Scientist: The target is a DUF3038 domain-containing protein from Cyanobacteriota: MLSEQDLQELESTLLPALERHHLRLLAHSLRCLQQAAQGSTAMPAQEGLMTWAQQQPNLAVDPTFIPVLVEQLAKAAVQLEAIGVDAGKAPLALEISDLVRWGQQQADQRIGDTLKPPEH

The starting antibody Fv, with heavy (HC) and light (LC) chains each numbered sequentially, is: VH: QVQLVESGGGVVQPGRSLRLSCAASGFTVSEFNMHWVRQAPGKGLEWVAIISDQEGYKYYADSVKGRFTISRDNSKNTLHLQMNSLRAEDTAIYYCARANDIFLLRGLVYWLAVWGQGTTVTVSS VL: QSVLTQPPSVSEAPRQRVTISCSGSSSIFVYLAANWYQQFPGKAPKLLIYYNSRRHSGVSDRFSGSKSGTSASLAISGLQSEDEAYYYCAAADDSFTALVFGGGTKLTVL

A model of the two together, with the target as the first chain:
């Protein structure tokens, strides 16, 4: 769960709407991964993510989304690992400010590199 | 059984206020994103407002921003819409709806699986 | 601002198939899921299709949805007179926080 302060920091960025949305999803994924890790610094394995996802009440409405959520969290984990290397931090030790800084760097690089299409 | 029942509609003059209520049963309002959607006579559906689940943040359509306030009362398990400075173009049936939201894919997907039957607001001089 | 464009009306004979289109004006629509709602006169809307192609509980398999690029489609096969209604597509707006509805399509079964 993102705190009210976390949400304010994310929503006050001057990023374009699409980039801000991707950053918001990445921040939510970080909080989910931290919860699934239960205080460990180790990135949760797929089995741990599956168990954690099965306990989420909002997925009970349509459990066929559980594998989709787990796959998305696994992709986010890879991205957070890369951001962690750049920030000199373990991925689960990243803060929202680290993600905001990374997002700004990505937006600046896209402007400088011209019209590269976004990934997916 | 999951149900939503709206109330508080009526006929009012422009510039006046109304407060709509939506009573929820079979689920806890604060656990879901809740919406108001309206439909003017003979027109299509228009989204009005959202209040997020436990975080409680609120967003509004441009047409109502600054005049309408969405809220919930967790002790009564109700959703509300305070409508101030009403205009003729606010004349509509107002529905409350419960959304499901999945933070999985390229965007938030809000689908409205549970709807109330609506309450009618008429703004005329 | 994001707009979802639907044809104002479609018609087809009983037992045939009809398709209702929904086109997004914004390139952001590529990243969004489309949902479809059915509304009979005097009734609340009813969810038919969510997340592009998933049928809501209790919806006949005669209804199907798809999405490709900036366009989504609702298909209804084996048309019946009780399918006469308004049909709305919906998705998040460009901010990813609000909802946008298409203008609606009136289906007439001839």

Colleague: Every structure and effect on binding here is a computational prediction, not a measurement.

Scientist: The first variant pairs HC L108→P with LC V30→E. L108, in CDR-H3, rests against target H21, while V30 has no steady contact. Is this likely to harm binding?

Colleague: No, it's likely beneficial, and becomes the incumbent that later swaps build on. P108 only grazes H21 and E30 makes no steady contact, so the contacts don't explain the gain. Proline may stiffen the loop.

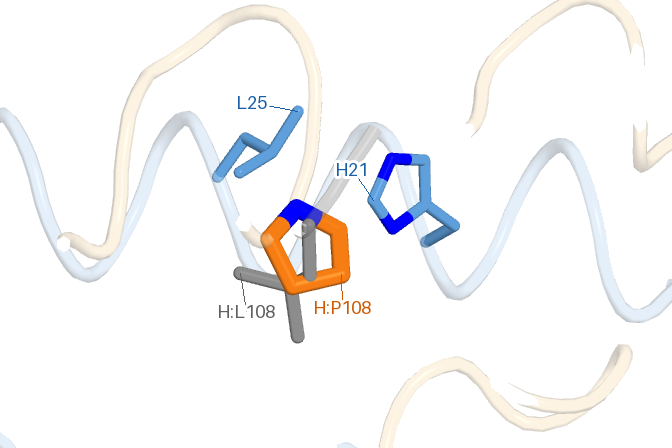
HC L108→P beside target H21 and L25, with the old side chain gray, the new one orange and target residues blue. These views use one predicted model apiece and draw its polar contacts as dashes; the text follows the consensus of the predictions, so the two can differ.

Scientist: What are HC E55→Q, HC I102→R and LC Y50→F likely to do to binding? E55 touches target S3 and E4, I102 meets L59 and F65, and Y50 packs against F65 and D62, hydrogen-bonding to the latter.

Colleague: Likely diminish it greatly, so the incumbent stays. The variant has no reliable docked structure. Arginine would put charge into a hydrophobic patch, and phenylalanine lacks the hydroxyl for D62, but neither can be singled out.

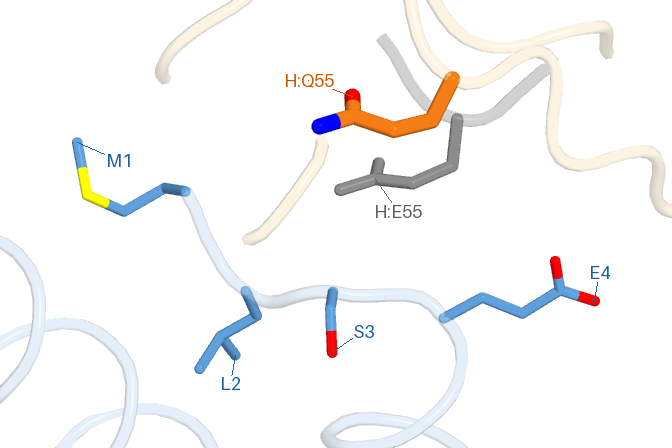
HC E55→Q, laid onto the earlier design's pose, with target M1, L2, S3 and E4.

Scientist: What verdict would you give HC G107→A, HC W111→R and LC F96→G? G107 brushes target H21 and L25, W111 lies against F65, and F96 against H21.

Colleague: Favourable; predicted binding goes up, and all three are kept. R111 forms a salt bridge with target D62, A107 still brushes the same residues, and G96 grazes R24. Elsewhere, LC I28 reaches target L18 and HC F32 reaches P57. The charge pairing is a plausible contributor, though it isn't isolated.

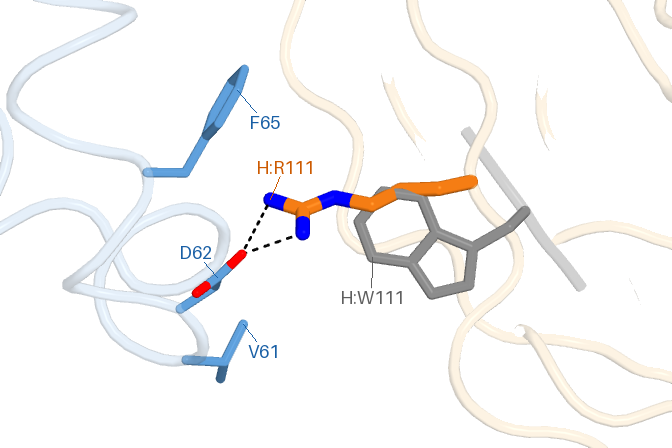
HC W111→R with target V61, D62 and F65.

Scientist: HC S52 has no steady contact, while HC R106 touches target P117 and P118 and makes a backbone hydrogen bond to H21. With S52→T and R106→T, is the variant better, worse or the same as the incumbent?

Colleague: Better, as predicted, so it takes over. T52 has no steady contact either, and T106 only skims target L25 and Q72. However, HC Y57 gains target L2 and LC T97 gains L7. A shorter residue at 106 may let the antibody settle against the target's N-terminus.

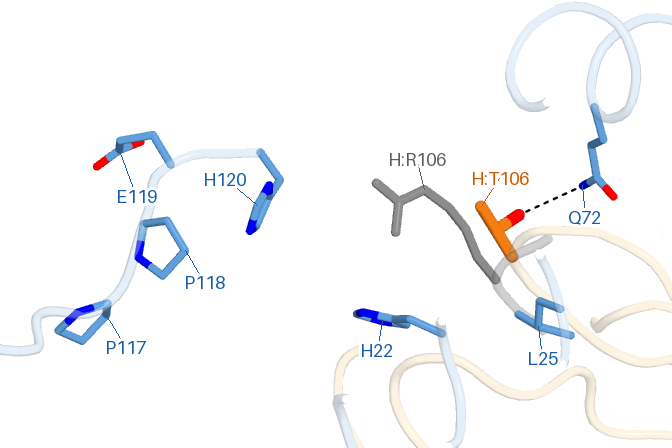
HC R106→T with target H22, L25, Q72 and P117 through H120.

Scientist: With HC Y57→N and LC Y31→G, is binding tightened or loosened? Y57 covers target L2 and S3, and Y31 leans on L18.

Colleague: Loosened considerably, by the look of the prediction, so both are dropped. N57 hydrogen-bonds to the target's L2 backbone, G31 has no steady contact, and LC T97 loses L7. That polar link may be a poor substitute for a broad ring, although two rings go at once.

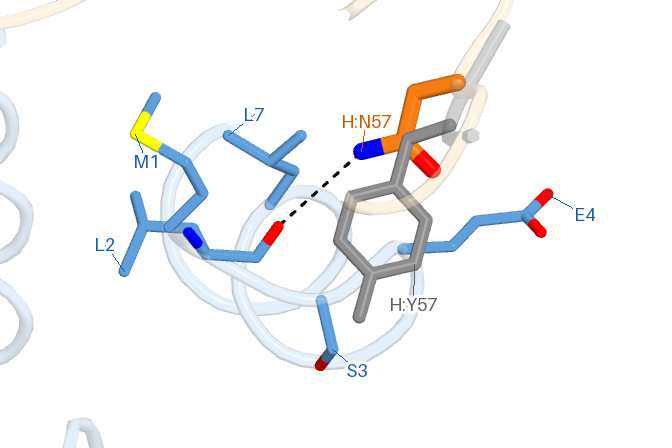
HC Y57→N with target M1 through E4 and L7.

Scientist: Are HC F103→L and LC L32→A likely to be harmful? F103 sits against target M1 and H28, and L32 just reaches H21.

Colleague: Yes, likely very harmful, and the incumbent stands. L103 keeps H28 but loses M1, while A32 has no steady contact. Leucine may be too small to span both target residues, though trimming L32 could also matter.

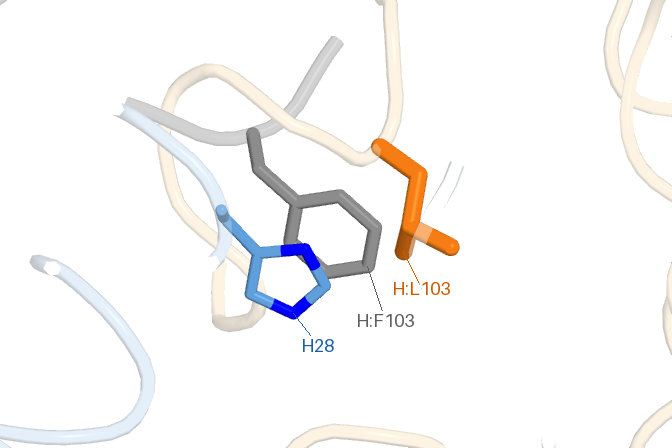
HC F103→L with target H28, the old binder laid onto the new pose.

Scientist: What are HC E31→N and HC P108→L likely to do? E31 touches target P57, and P108 currently grazes L25.

Colleague: Likely next to nothing, so neither is adopted. N31 still touches P57, suggesting that contact needs no charge, and L108 skims Q72. HC Y57 gains target E4, while HC Y59 and LC T97 lose L7, perhaps an even trade.

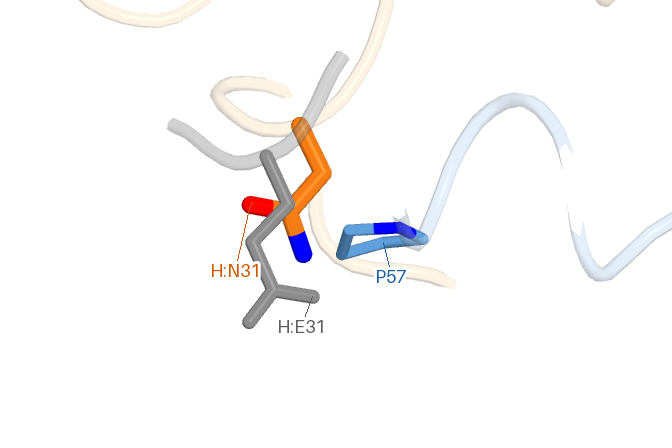
HC E31→N with target P57.

Scientist: What's your verdict on HC Y110→I with LC Y31→G? Y110 has no steady target contact, and Y31 leans on target L18.

Colleague: Favourable; modelled binding rises, and this becomes the incumbent. I110 makes no steady contact, but G31 forms a backbone hydrogen bond to target H21. HC T106 gains one to Q72 and HC I102 packs against F65, although some contacts with N58, V61 and V68 go. Glycine may allow a closer backbone approach. It didn't form that bond alongside HC Y57→N, so context seems to matter, and the earlier loss may owe more to Y57.

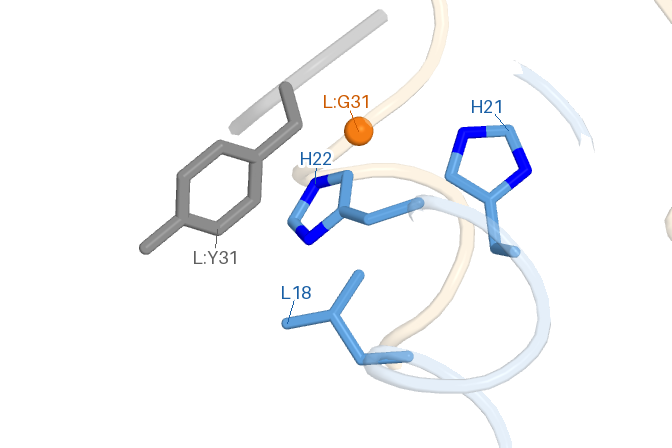
LC Y31→G with target L18, H21 and H22.

Scientist: Is a variant with HC I102→V, F103→P and P108→L better, worse or the same? I102 contacts target L59 and F65, F103 spans M1 and H28, and P108 now nestles against H21 and L25.

Colleague: Predicted to be much worse, so we keep the incumbent. V102 trades L59 for L69, P103 loses M1, and L108 only brushes L25. HC L104 also loses target F65, and T106 its bond to Q72. Moving a proline probably reshapes CDR-H3. Leucine at 108 was tolerated earlier, which casts more suspicion on the other swaps.

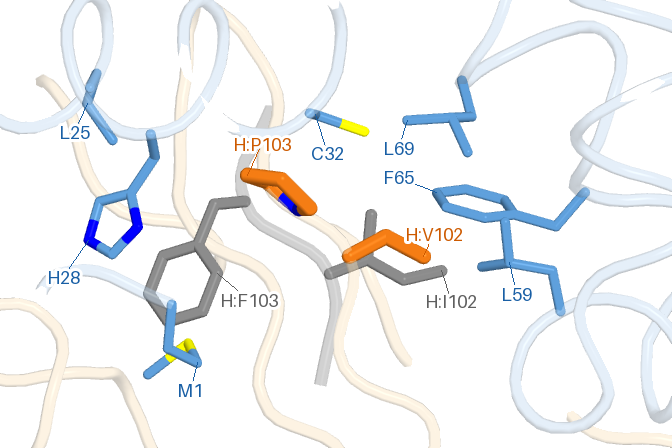
HC F103→P and I102→V with target residues including M1, H28, L59, F65 and L69.

Scientist: Do HC E55→I and HC P108→T tighten or loosen binding? E55 hydrogen-bonds to the target's M1 backbone, and P108 lies against H21 and L25.

Colleague: They loosen it markedly in the model, and are discarded. I55, whose side chain cannot hydrogen-bond, has no steady contact, and T108 barely reaches L25. The bonds from HC T106 to target Q72 and LC R54 to T64 also vanish, suggesting the disturbance spreads beyond the swapped positions.

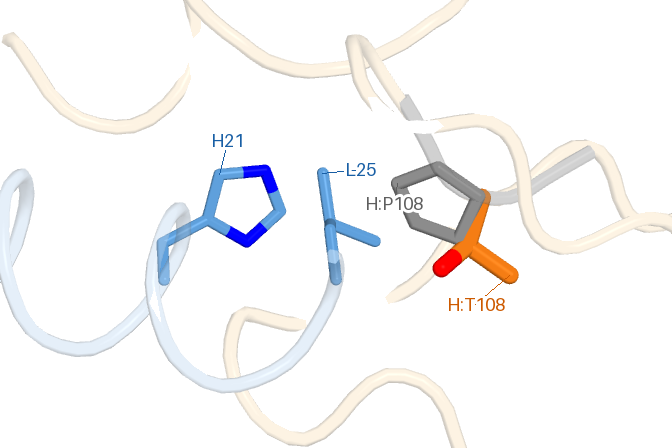
HC P108→T with target H21 and L25.

Scientist: Are HC E31→M, E55→D and Y57→W likely to hurt? E31 touches target P57, E55 bonds to the M1 backbone, and Y57 covers M1, L2 and S3.

Colleague: Yes, likely severely, so the incumbent remains. The prediction can't place this variant with confidence, leaving any explanation tentative. Aspartate may fall short of M1, and tryptophan may crowd the target's N-terminus.

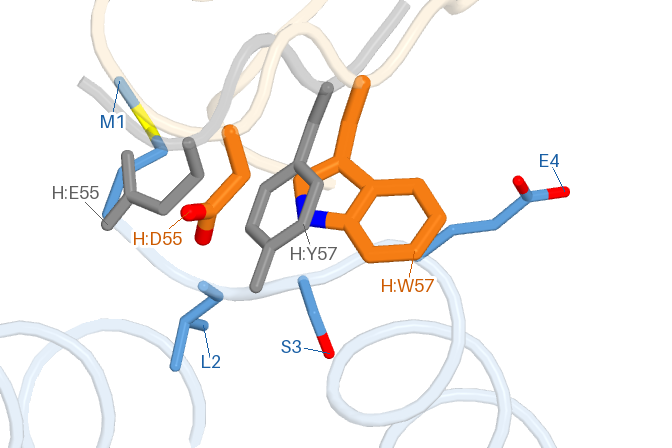
HC Y57→W and E55→D with target M1 through E4.

Scientist: What would HC T106→N and LC I28→N likely do? T106 touches target Q72 and makes a backbone hydrogen bond to it, while I28 packs against A17, L18 and H21.

Colleague: Likely weaken binding sharply; neither is kept. Again no dependable binding arrangement emerges. A polar amide would suit the greasy A17 and L18 poorly, and losing threonine's branching could alter CDR-H3, but the effects can't be separated.

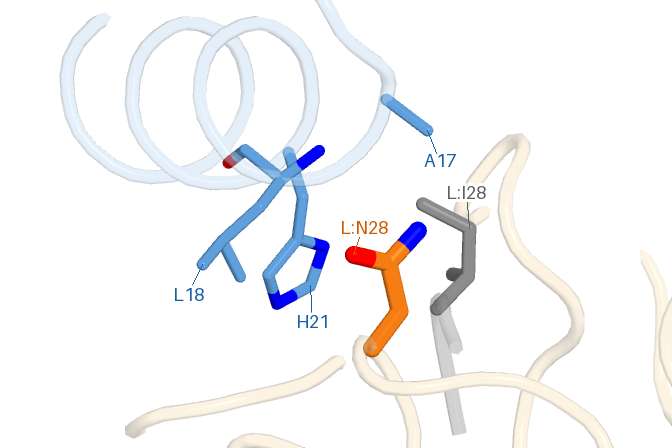
LC I28→N with target A17, L18 and H21.

Scientist: How would you judge HC P108→G with LC T97→D? P108 rests on target H21 and L25, and T97 on L7.

Colleague: Strongly unfavourable; predicted binding falls, and the incumbent holds. G108 only grazes H21. D97 forms a salt bridge with target R24 but sits near the like-charged E11. The antibody shifts, and HC Y59 loses its bonds to the target's L2 and E4 backbone. Repulsion and a more flexible loop may outweigh the new bridge.

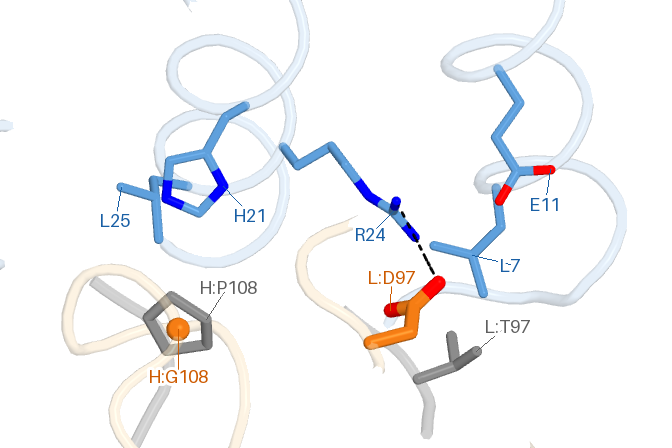
HC P108→G and LC T97→D with target L7, E11, H21, R24 and L25.

Scientist: Do HC T52→V, LC G31→V and LC Y51→F come out better, worse or the same? T52 now touches target M1, G31 has its backbone bond to H21, and Y51 lies against F65.

Colleague: Far worse by prediction, so they're set aside. V52 loses M1, V31 packs against L18 and H21 without the bond, and F51 moves to V68. HC Y59 again loses its bonds to target L2 and E4. The new hydrophobic contacts apparently don't compensate, though no single swap can be blamed.

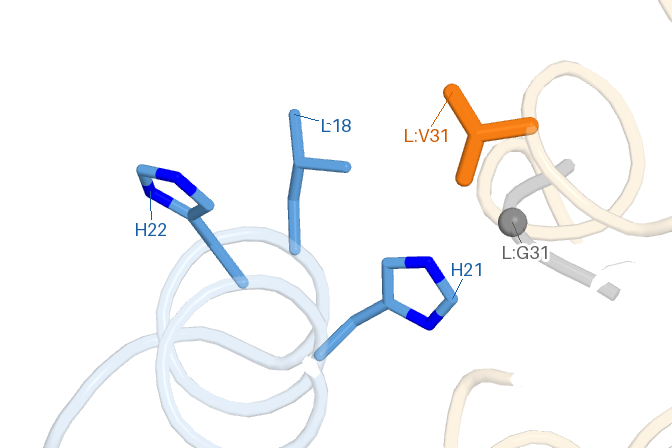
LC G31→V with target L18, H21 and H22.

Scientist: Which design is best overall?

Colleague: The incumbent carrying HC S52→T, R106→T, G107→A, L108→P, Y110→I and W111→R, plus LC V30→E, Y31→G and F96→G. It is predicted to bind far better than the start, with a confidently modelled interface: VH: QVQLVESGGGVVQPGRSLRLSCAASGFTVSEFNMHWVRQAPGKGLEWVAIITDQEGYKYYADSVKGRFTISRDNSKNTLHLQMNSLRAEDTAIYYCARANDIFLLTAPVIRLAVWGQGTTVTVSS VL: QSVLTQPPSVSEAPRQRVTISCSGSSSIFEGLAANWYQQFPGKAPKLLIYYNSRRHSGVSDRFSGSKSGTSASLAISGLQSEDEAYYYCAAADDSGTALVFGGGTKLTVL

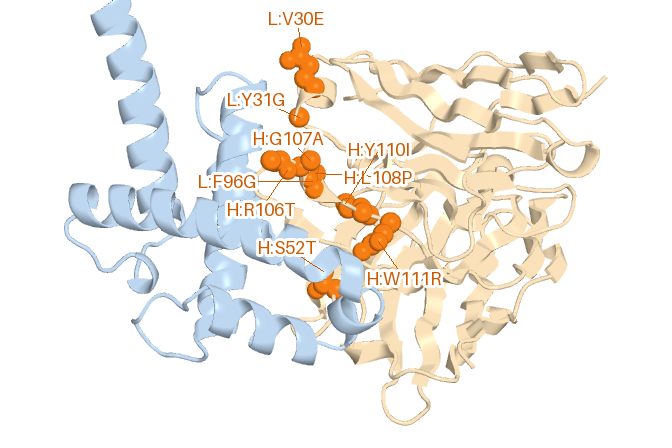
The final complex, with the target pale blue, the binder pale orange and side chains that differ from the start as orange spheres.

Scientist: So what does this target want from a binder?

Colleague: The predictions favour a hydrophobic CDR-H3, with HC I102, L104 and L105 covering target L59, F65, L69 and L26, and aromatic F103 spanning M1 and H28. Target D62 suits a positive charge at HC 111 and a hydroxyl at LC 50, while LC R54 bonds to T64. The target's N-terminus takes tyrosines at HC 57 and 59 and a hydrogen bond from HC E55. Around target L18 and H21, they favour hydrophobic LC I28 and tiny LC G31, with HC P108 nearby, though leucine there can be tolerated.

Since swaps came in groups, the cautions are inferences: avoid charged or polar residues at HC 102 and LC 28, smaller ones at HC 103, an acid near target E11, and changes that disturb the bonds from HC T106 to Q72 or HC Y59 to the target's N-terminal backbone.